User: What surface does the binder cover on this DUF218 domain-containing protein from Candidatus Nealsonbacteria?

Target: MLKKLKLLFECFFNWPFCCSIKPEGKVEDADVIIAPSFGQGKNDPGFSNVDIAGYIFIALMELKNLPLILQWEVESVYSSFLKGLEERPTLHTIKTHHQWWKYLDTYEMLSQAKQIMEQEGWSKPVLVAHSWHLWRAKRVLEKMGINPIIPSGLNIISFDSESTQWWTRNWLFWILREIPARLIHFKRGWI

Starting binder: MSEEKIRKLMAVLREAYKLAEEKGADAEKTLEEFFKVAKEIFKNPNDKDIVEKAKKKMEEYLEKA

Predicted starting complex, target first:
């Protein structure tokens, strides 16, 4: 009963359709991995970003040498995985808004990722994001003319109850902030 | 590798990282150790004991940390 209620709630509050973006495309066709961050710890990247970095390493290991475009919280975890490697993948880190005083939002992060893709000649990214963040991230890329591959199993990326970003602590808090975030993105034409 | 094995390996990673932080061990070195453990184990991705082997190795590492 509780599982069914949670599923139904996720469906209705994950505009404009139910609870998850379905996997789409073949990971083998990708030429880059893009991973936005989710949350942040007080003195660490936070468990959600450990999960994102871990997913890339564990689930996408057969993708060998794919270049990475990582938001800095994910990158900070992923760099620990790389210290033992003789051959490291091409890695781009997105750290700040281009206007240093502004928050690095989803649109800004993905705009910088697009610029990097253009510079490098990449066209087909795998989008690795928290499953509740995925809809808006995917839509931003699509508005930019990029149709990302969506891998399976992204729902294993957890919320971090200790996150300093209160809206990333659980599904209910996420919904409270995601609604205005989608409205702002719609108004600005970003989705 | 199956989605269930991936989920269980992610749980091993999360548990190791959390324990390292709780006991004040070096979290970055714990992540490095997980990477080494996973690379060795991934040589046989169809091993049905892969998750248990990863868990045991990480527990042994953290006992010494």
């Amino acid at each position: 009963m509780l599982k069914k209620l949670k599923l139904l709630f996720e469906c209705f509050f994950n505009w404009p359709f139910c609870c998850s973006i379905k996997p789409e495309g073949k990971v083998e066709d990708a030429d880059v991995i893009i991973a936005p961050s989710f949350g942040q710890g007080k003195n660490d990247p936070g468990f959600s970003n450990v999960d994102i970095a871990g997913y890339i390493f564990i689930a996408l290991m057969e993708l060998k040498n794919l270049p990475l475009i990582l938001q800095w919280e994910v990158e900070s975890v992923y760099s620990s995985f790389l210290k033992g490697l003789e051959e490291r993948p091409t890695l781009h880190t997105i750290k700040t808004h281009h206007q240093w005083w502004k928050y690095l939002d989803t649109y800004e992060m993905l705009s910088q990722a697009k610029q990097i893709m253009e510079q490098e000649g990449w066209s087909k990214p795998v989008l690795v994001a928290h499953s509740w963040h995925l809809w808006r991230a995917k839509r931003v890329l699509e508005k930019m003319g990029i149709n990302p591959i969506i891998p399976s199993g992204l729902n294993i990326i957890s919320f971090d109850s200790e996150s300093t970003q209160w809206w990333t602590r659980n599904w209910l808090f996420w919904i409270l902030r995601e609604i205005p975030a989608r409205l702002i993105h719609f108004k600005r034409g970003w989705i | 590798m199956s989605e269930e094995k991936i989920r269980k390996l992610m749980a091993v990673l999360r548990e190791a990282y959390k324990l390292a932080e709780e006991k004040g061990a070096d979290a970055e070195k714990t992540l490095e150790e997980f990477f080494k453990v996973a690379k060795e184990i991934f040589k046989n991705p169809n091993d049905k004991d892969i998750v248990e082997k990863a868990k045991k190795k990480m527990e042994e590492y953290l006992e010494k940390a």

Reply: A mostly helical, largely hydrophobic patch around target F57, I58 and F81, bordered by charged D51 and K83. The 65-residue binder covers it with helices 1 and 2. Every structure and binding outcome here is predicted, not measured. Each variant is compared with the incumbent, the best design so far.

User: What's the effect of L31Y+I41L+F42Y on binding?

Reply: Negative, as predicted. In helix 2, L31 packs against target S80 and F81, and F42 against target I58 and M61; I41 has no steady contact. The tyrosines may bring hydroxyls into greasy surroundings, but the variant has no reliable pose to check.

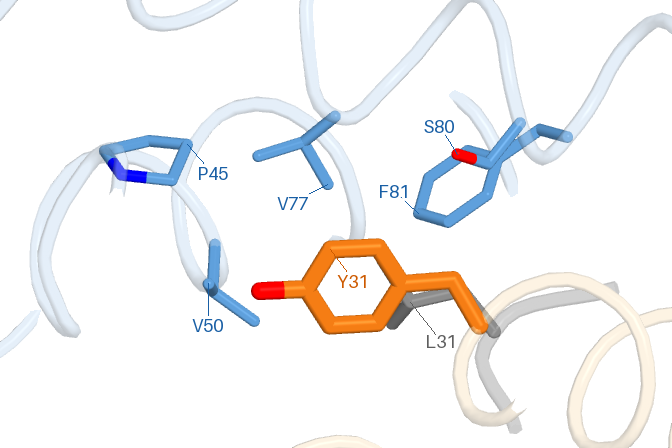
L31Y near target S80 and F81, with the old side chain gray, the new one orange and target residues blue. Throughout, dashed lines are the polar contacts of just the one model drawn; some don't hold up in repeat predictions, and the text doesn't count them.

User: Does E3R+R14Y+L31E disrupt association with the target?

Reply: Yes, severely in the prediction, leaving no trustworthy pose. E3 only grazes the target, but R14 in helix 1 forms a salt bridge with target D51 and hydrogen-bonds to the target's I156 backbone. Tyrosine cannot keep that bridge, and E31 puts charge beside target F81. Either could hurt.

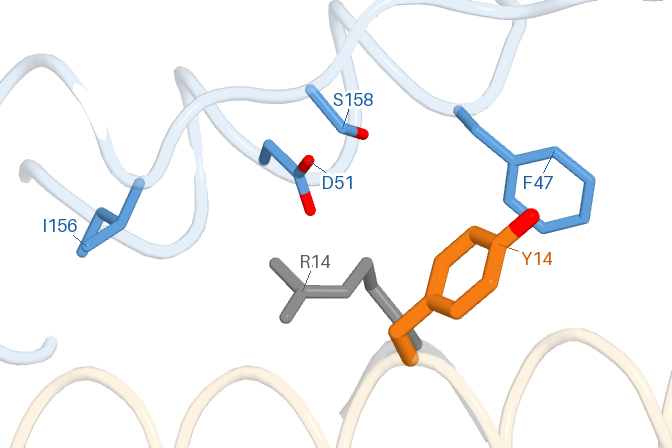
R14Y laid onto the earlier pose, near target D51 and I156.

User: Would I6L+A38V likely compromise the binder's hold?

Reply: Unlikely; the predicted hold tightens, making this the incumbent. In helix 1, L6 keeps isoleucine's contacts with target I58 and A59 and adds Y55 and I156. In helix 2, V38 meets target F57 as alanine does, with more bulk. Fuller hydrophobic packing plausibly helps, though neither mutation is isolated.

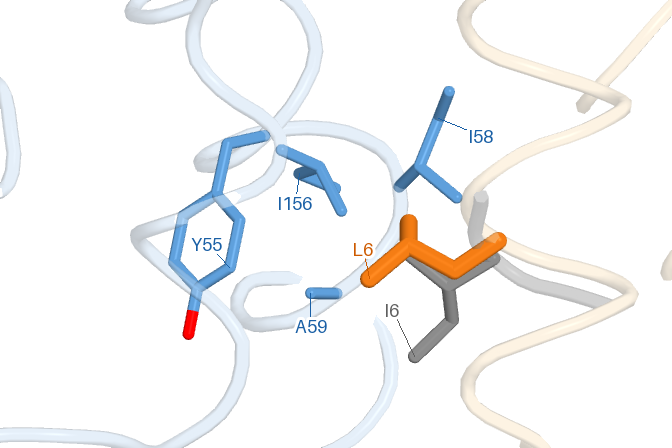
I6L among target Y55, I58, A59 and I156.

User: How does K36N affect binding?

Reply: The predicted effect is neutral, so the incumbent stays. Neither lysine nor asparagine at this helix 2 position touches the target steadily.

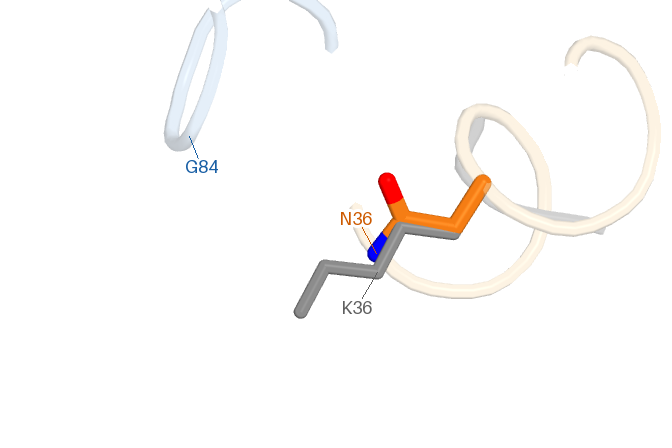
K36N near target G84.

User: Does E28Y+F34Y+F42I disrupt association?

Reply: Yes, predicted association weakens. Position 28 trades its salt bridge with target K83 for a glancing touch on S80. Y34 loses phenylalanine's packing against target I58, and I42 only brushes target I58 and E62, where F42 packs. All three helix 2 losses could contribute.

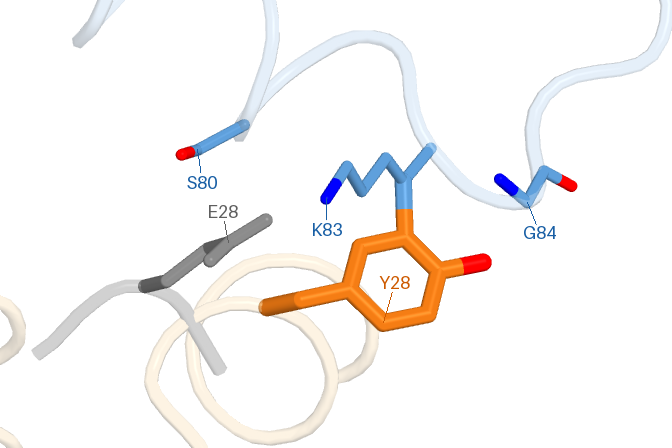
E28Y near target S80, K83 and G84.

User: Would M1K+V38T+F42L loosen the hold?

Reply: Yes, the predicted hold is far weaker, with no dependable pose. In the incumbent, terminal M1 and F42 lie against target I58, and V38 against target F57. Adding charge and a hydroxyl while removing a ring probably suits this hydrophobic patch poorly.

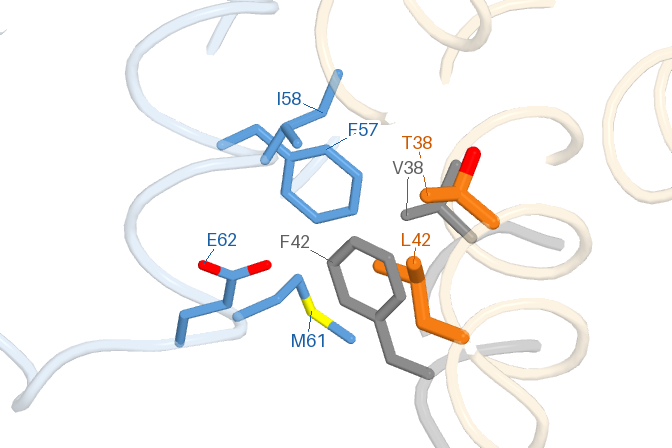
F42L and V38T near target F57, I58, M61 and E62.

User: What's the effect of L13M+F34Y+V38A?

Reply: Strongly negative, the prediction says. L13, F34 and V38 pack against target V50, I58 and F57, respectively. The variant cannot be placed confidently, so blame is uncertain, though F34Y again puts a hydroxyl into a nonpolar region.

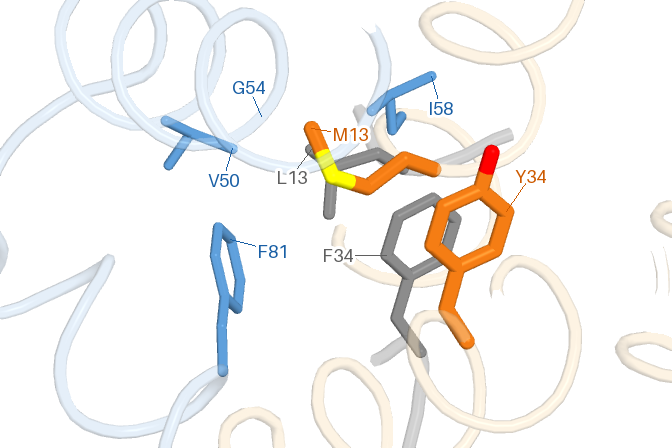
L13M and F34Y near target V50, I58 and F81.

User: Does M10V disrupt association?

Reply: No, predicted association improves, and it becomes the incumbent. In helix 1, methionine touches target D51, G54, Y55, I58 and I156; valine keeps only D51 and I156. Binder L13 shifts from target V50 to I58, while binder R14 gains target F47 and V50 but loses its I156 hydrogen bond. The shorter side chain may let the helix settle better.

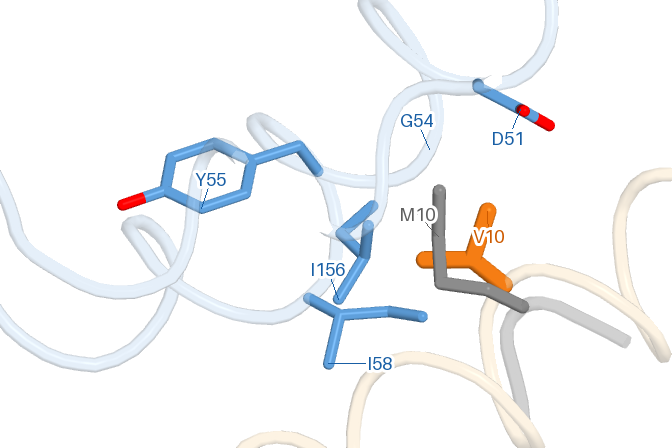
M10V near target D51, G54, Y55, I58 and I156.

User: Would K18F+L31F+F35Y compromise the hold?

Reply: Unlikely; the modelled hold tightens, and all three carry forward. At helix 1 position 18, lysine touches target F47, while phenylalanine also reaches D44 and V50. F31 packs against target S80 and F81, which leucine no longer steadily contacts. Y35 moves from target F81 to F57, M61, K64 and L85. Broader aromatic coverage apparently outweighs losing binder E28's salt bridge to target K83.

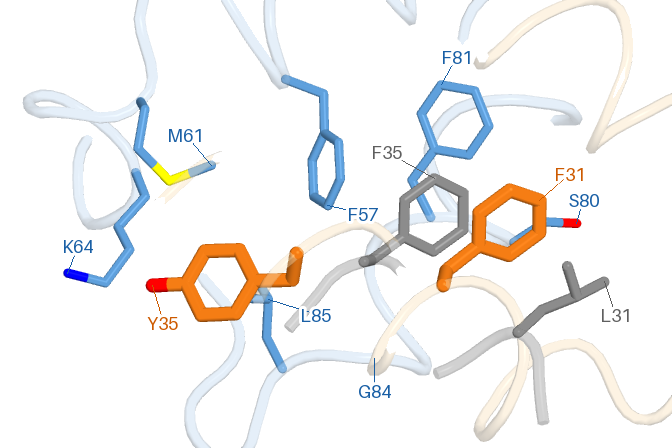
F35Y and L31F, with the old binder laid onto the new pose, near target F57, M61, S80 and F81.

User: What does A27P+F42E+E59K do to binding?

Reply: Positive, by prediction, giving a new incumbent. P27 packs against target K83, which alanine only grazes, and proline often suits the beginning of a helix. E42 touches target M61 as phenylalanine does, and position 59 in helix 3 stays off the interface. These contacts only partly explain the gain.

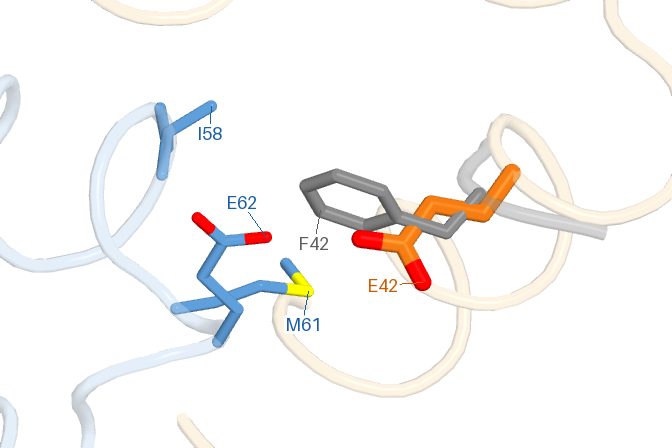
F42E near target I58, M61 and E62.

User: Does F34H disrupt association?

Reply: Yes, predicted association drops sharply. F34 packs against target F57 and I58, whereas histidine makes no steady contact. Binder L13, Y17 and Y35 each lose a contact too. This lone mutation suggests that a smaller, polar ring cannot support the hydrophobic center.

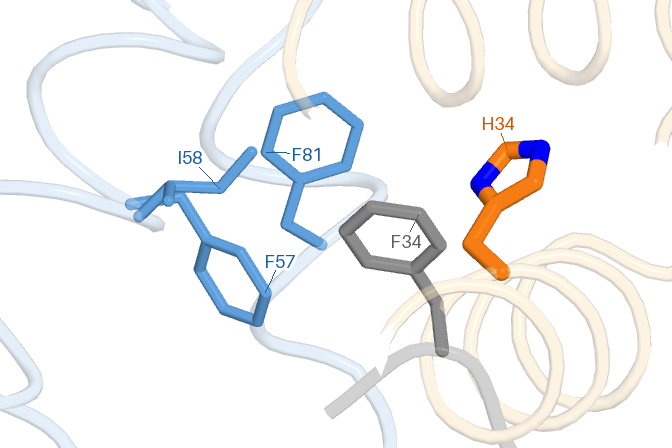
F34H near target F57, I58 and F81.

User: Would E21K+F34H+D49A weaken the hold?

Reply: Yes, greatly, according to the prediction. Unlike glutamate, K21 in helix 1 engages the target, touching D44 and hydrogen-bonding to the N43 backbone. Position 49 in helix 3 makes no steady contact either way. H34 again loses target F57 and I58, probably enough to explain the result.

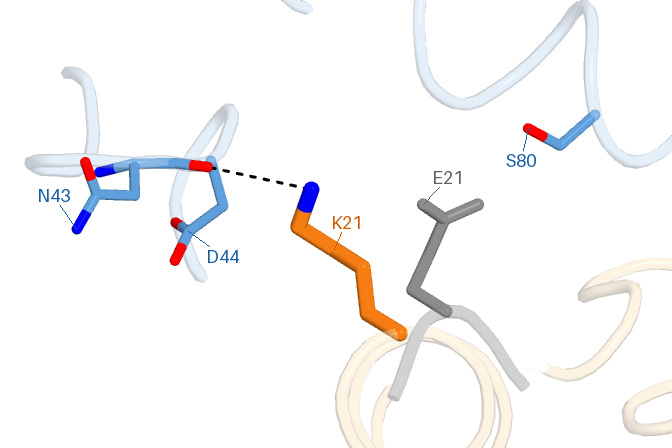
E21K near target N43 and D44.

User: What's the effect of V10M+L13W+F34W+E42I?

Reply: Strongly negative in the model. M10 regains target G54, Y55 and I58, but reverses a favorable mutation. W13 hydrogen-bonds to the target's V50 backbone while giving up leucine's contacts with F57 and I58. W34 loses target F57, and I42 loses target M61. Three enlarged side chains may crowd the center.

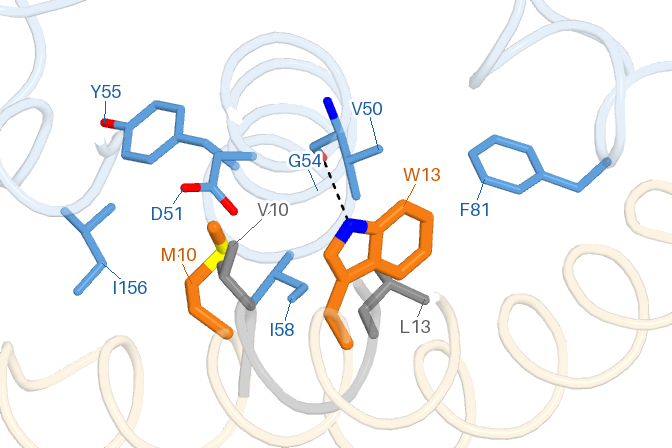
L13W and V10M near target V50, G54, I58 and F81.

User: Does V10N+L13V+E28H disrupt association?

Reply: Yes, it is predicted to be far weaker. N10 gains hydrogen bonds to the target backbone at D51 and Y55, and H28 gains one at G84. However, the shorter V13 loses target F57, and binder Y17, P27 and F31 each shed a contact. The new bonds may not repay burying a polar group and thinning the packing.

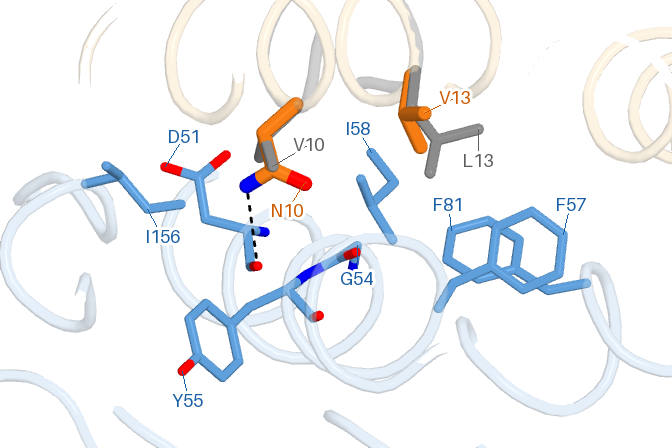
V10N and L13V near target D51, Y55, F57 and I58.

User: Would F31W+Y35E+E42M+Y61F compromise the hold?

Reply: Unlikely; the computed hold tightens, and this becomes the incumbent. W31 covers target S80 and F81 with a larger ring. E35 gives up target F57 and L85, keeps M61 and forms a salt bridge with K64. M42 only brushes target M61, where glutamate packs, and binder position 61 in helix 3 has no steady contact. The ring and charge pair are plausible contributors, neither isolated.

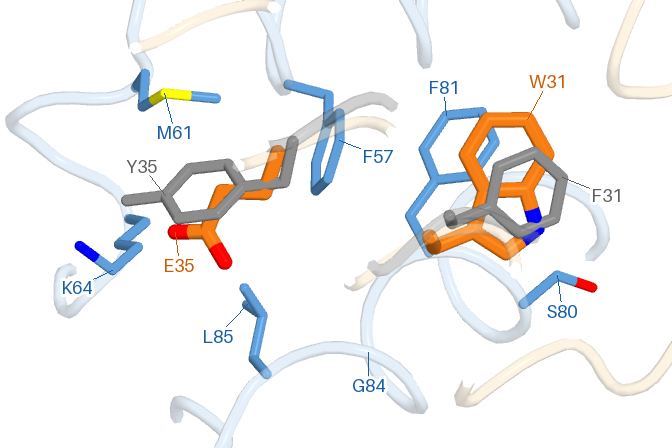
Y35E and F31W near target M61, K64, S80 and F81.

User: And the effect of E3H+V10S+Y17F?

Reply: Predicted binding is far worse, with no credible pose. In the incumbent's helix 1, E3 hydrogen-bonds to target N155, V10 packs against target D51 and I156, and Y17 against target V50 and V77. Serine may be too small and polar, but the other mutations could matter too.

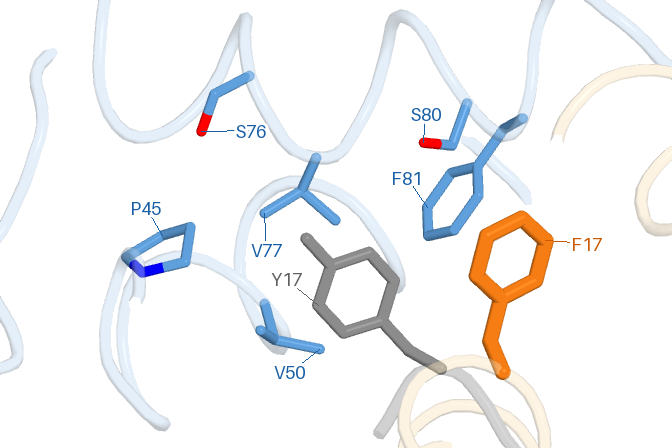
Y17F laid onto the earlier pose, near target V50, V77 and F81.

User: Which design is best overall?

Reply: The incumbent formed by F31W+Y35E+E42M+Y61F, which also keeps I6L, M10V, K18F, A27P, A38V and E59K. It is predicted to bind far better than the start, with a confidently modelled interface.

Final binder: MSEEKLRKLVAVLREAYFLAEEKGADPEKTWEEFEKVVKEIMKNPNDKDIVEKAKKKMKEFLEKA

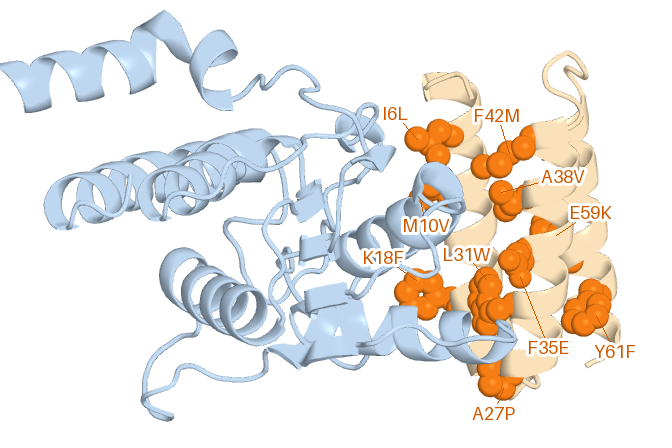
The final complex, with the target pale blue, the binder pale orange and side chains that differ from the start as orange spheres.

User: What does this target want from a binder?

Reply: The predictions favor a fitted hydrophobic center: binder L6, L9, L13, F34 and V38 around target I58, with L13 and F34 also meeting target F57. Compact valine is preferred over methionine at binder position 10. Around that center, they favor aromatics, with binder Y17 and F18 by target V50, and binder W31 on target S80 and F81. At the rim, binder R14 and E35 pair with target D51 and K64, and binder E3 hydrogen-bonds to target N155.

The predictions most clearly disfavor histidine at binder position 34. They also caution against polar residues at binder positions 10 and 38, resizing L13 or F34, and trading central packing for hydrogen bonds, though that evidence comes from combined mutations.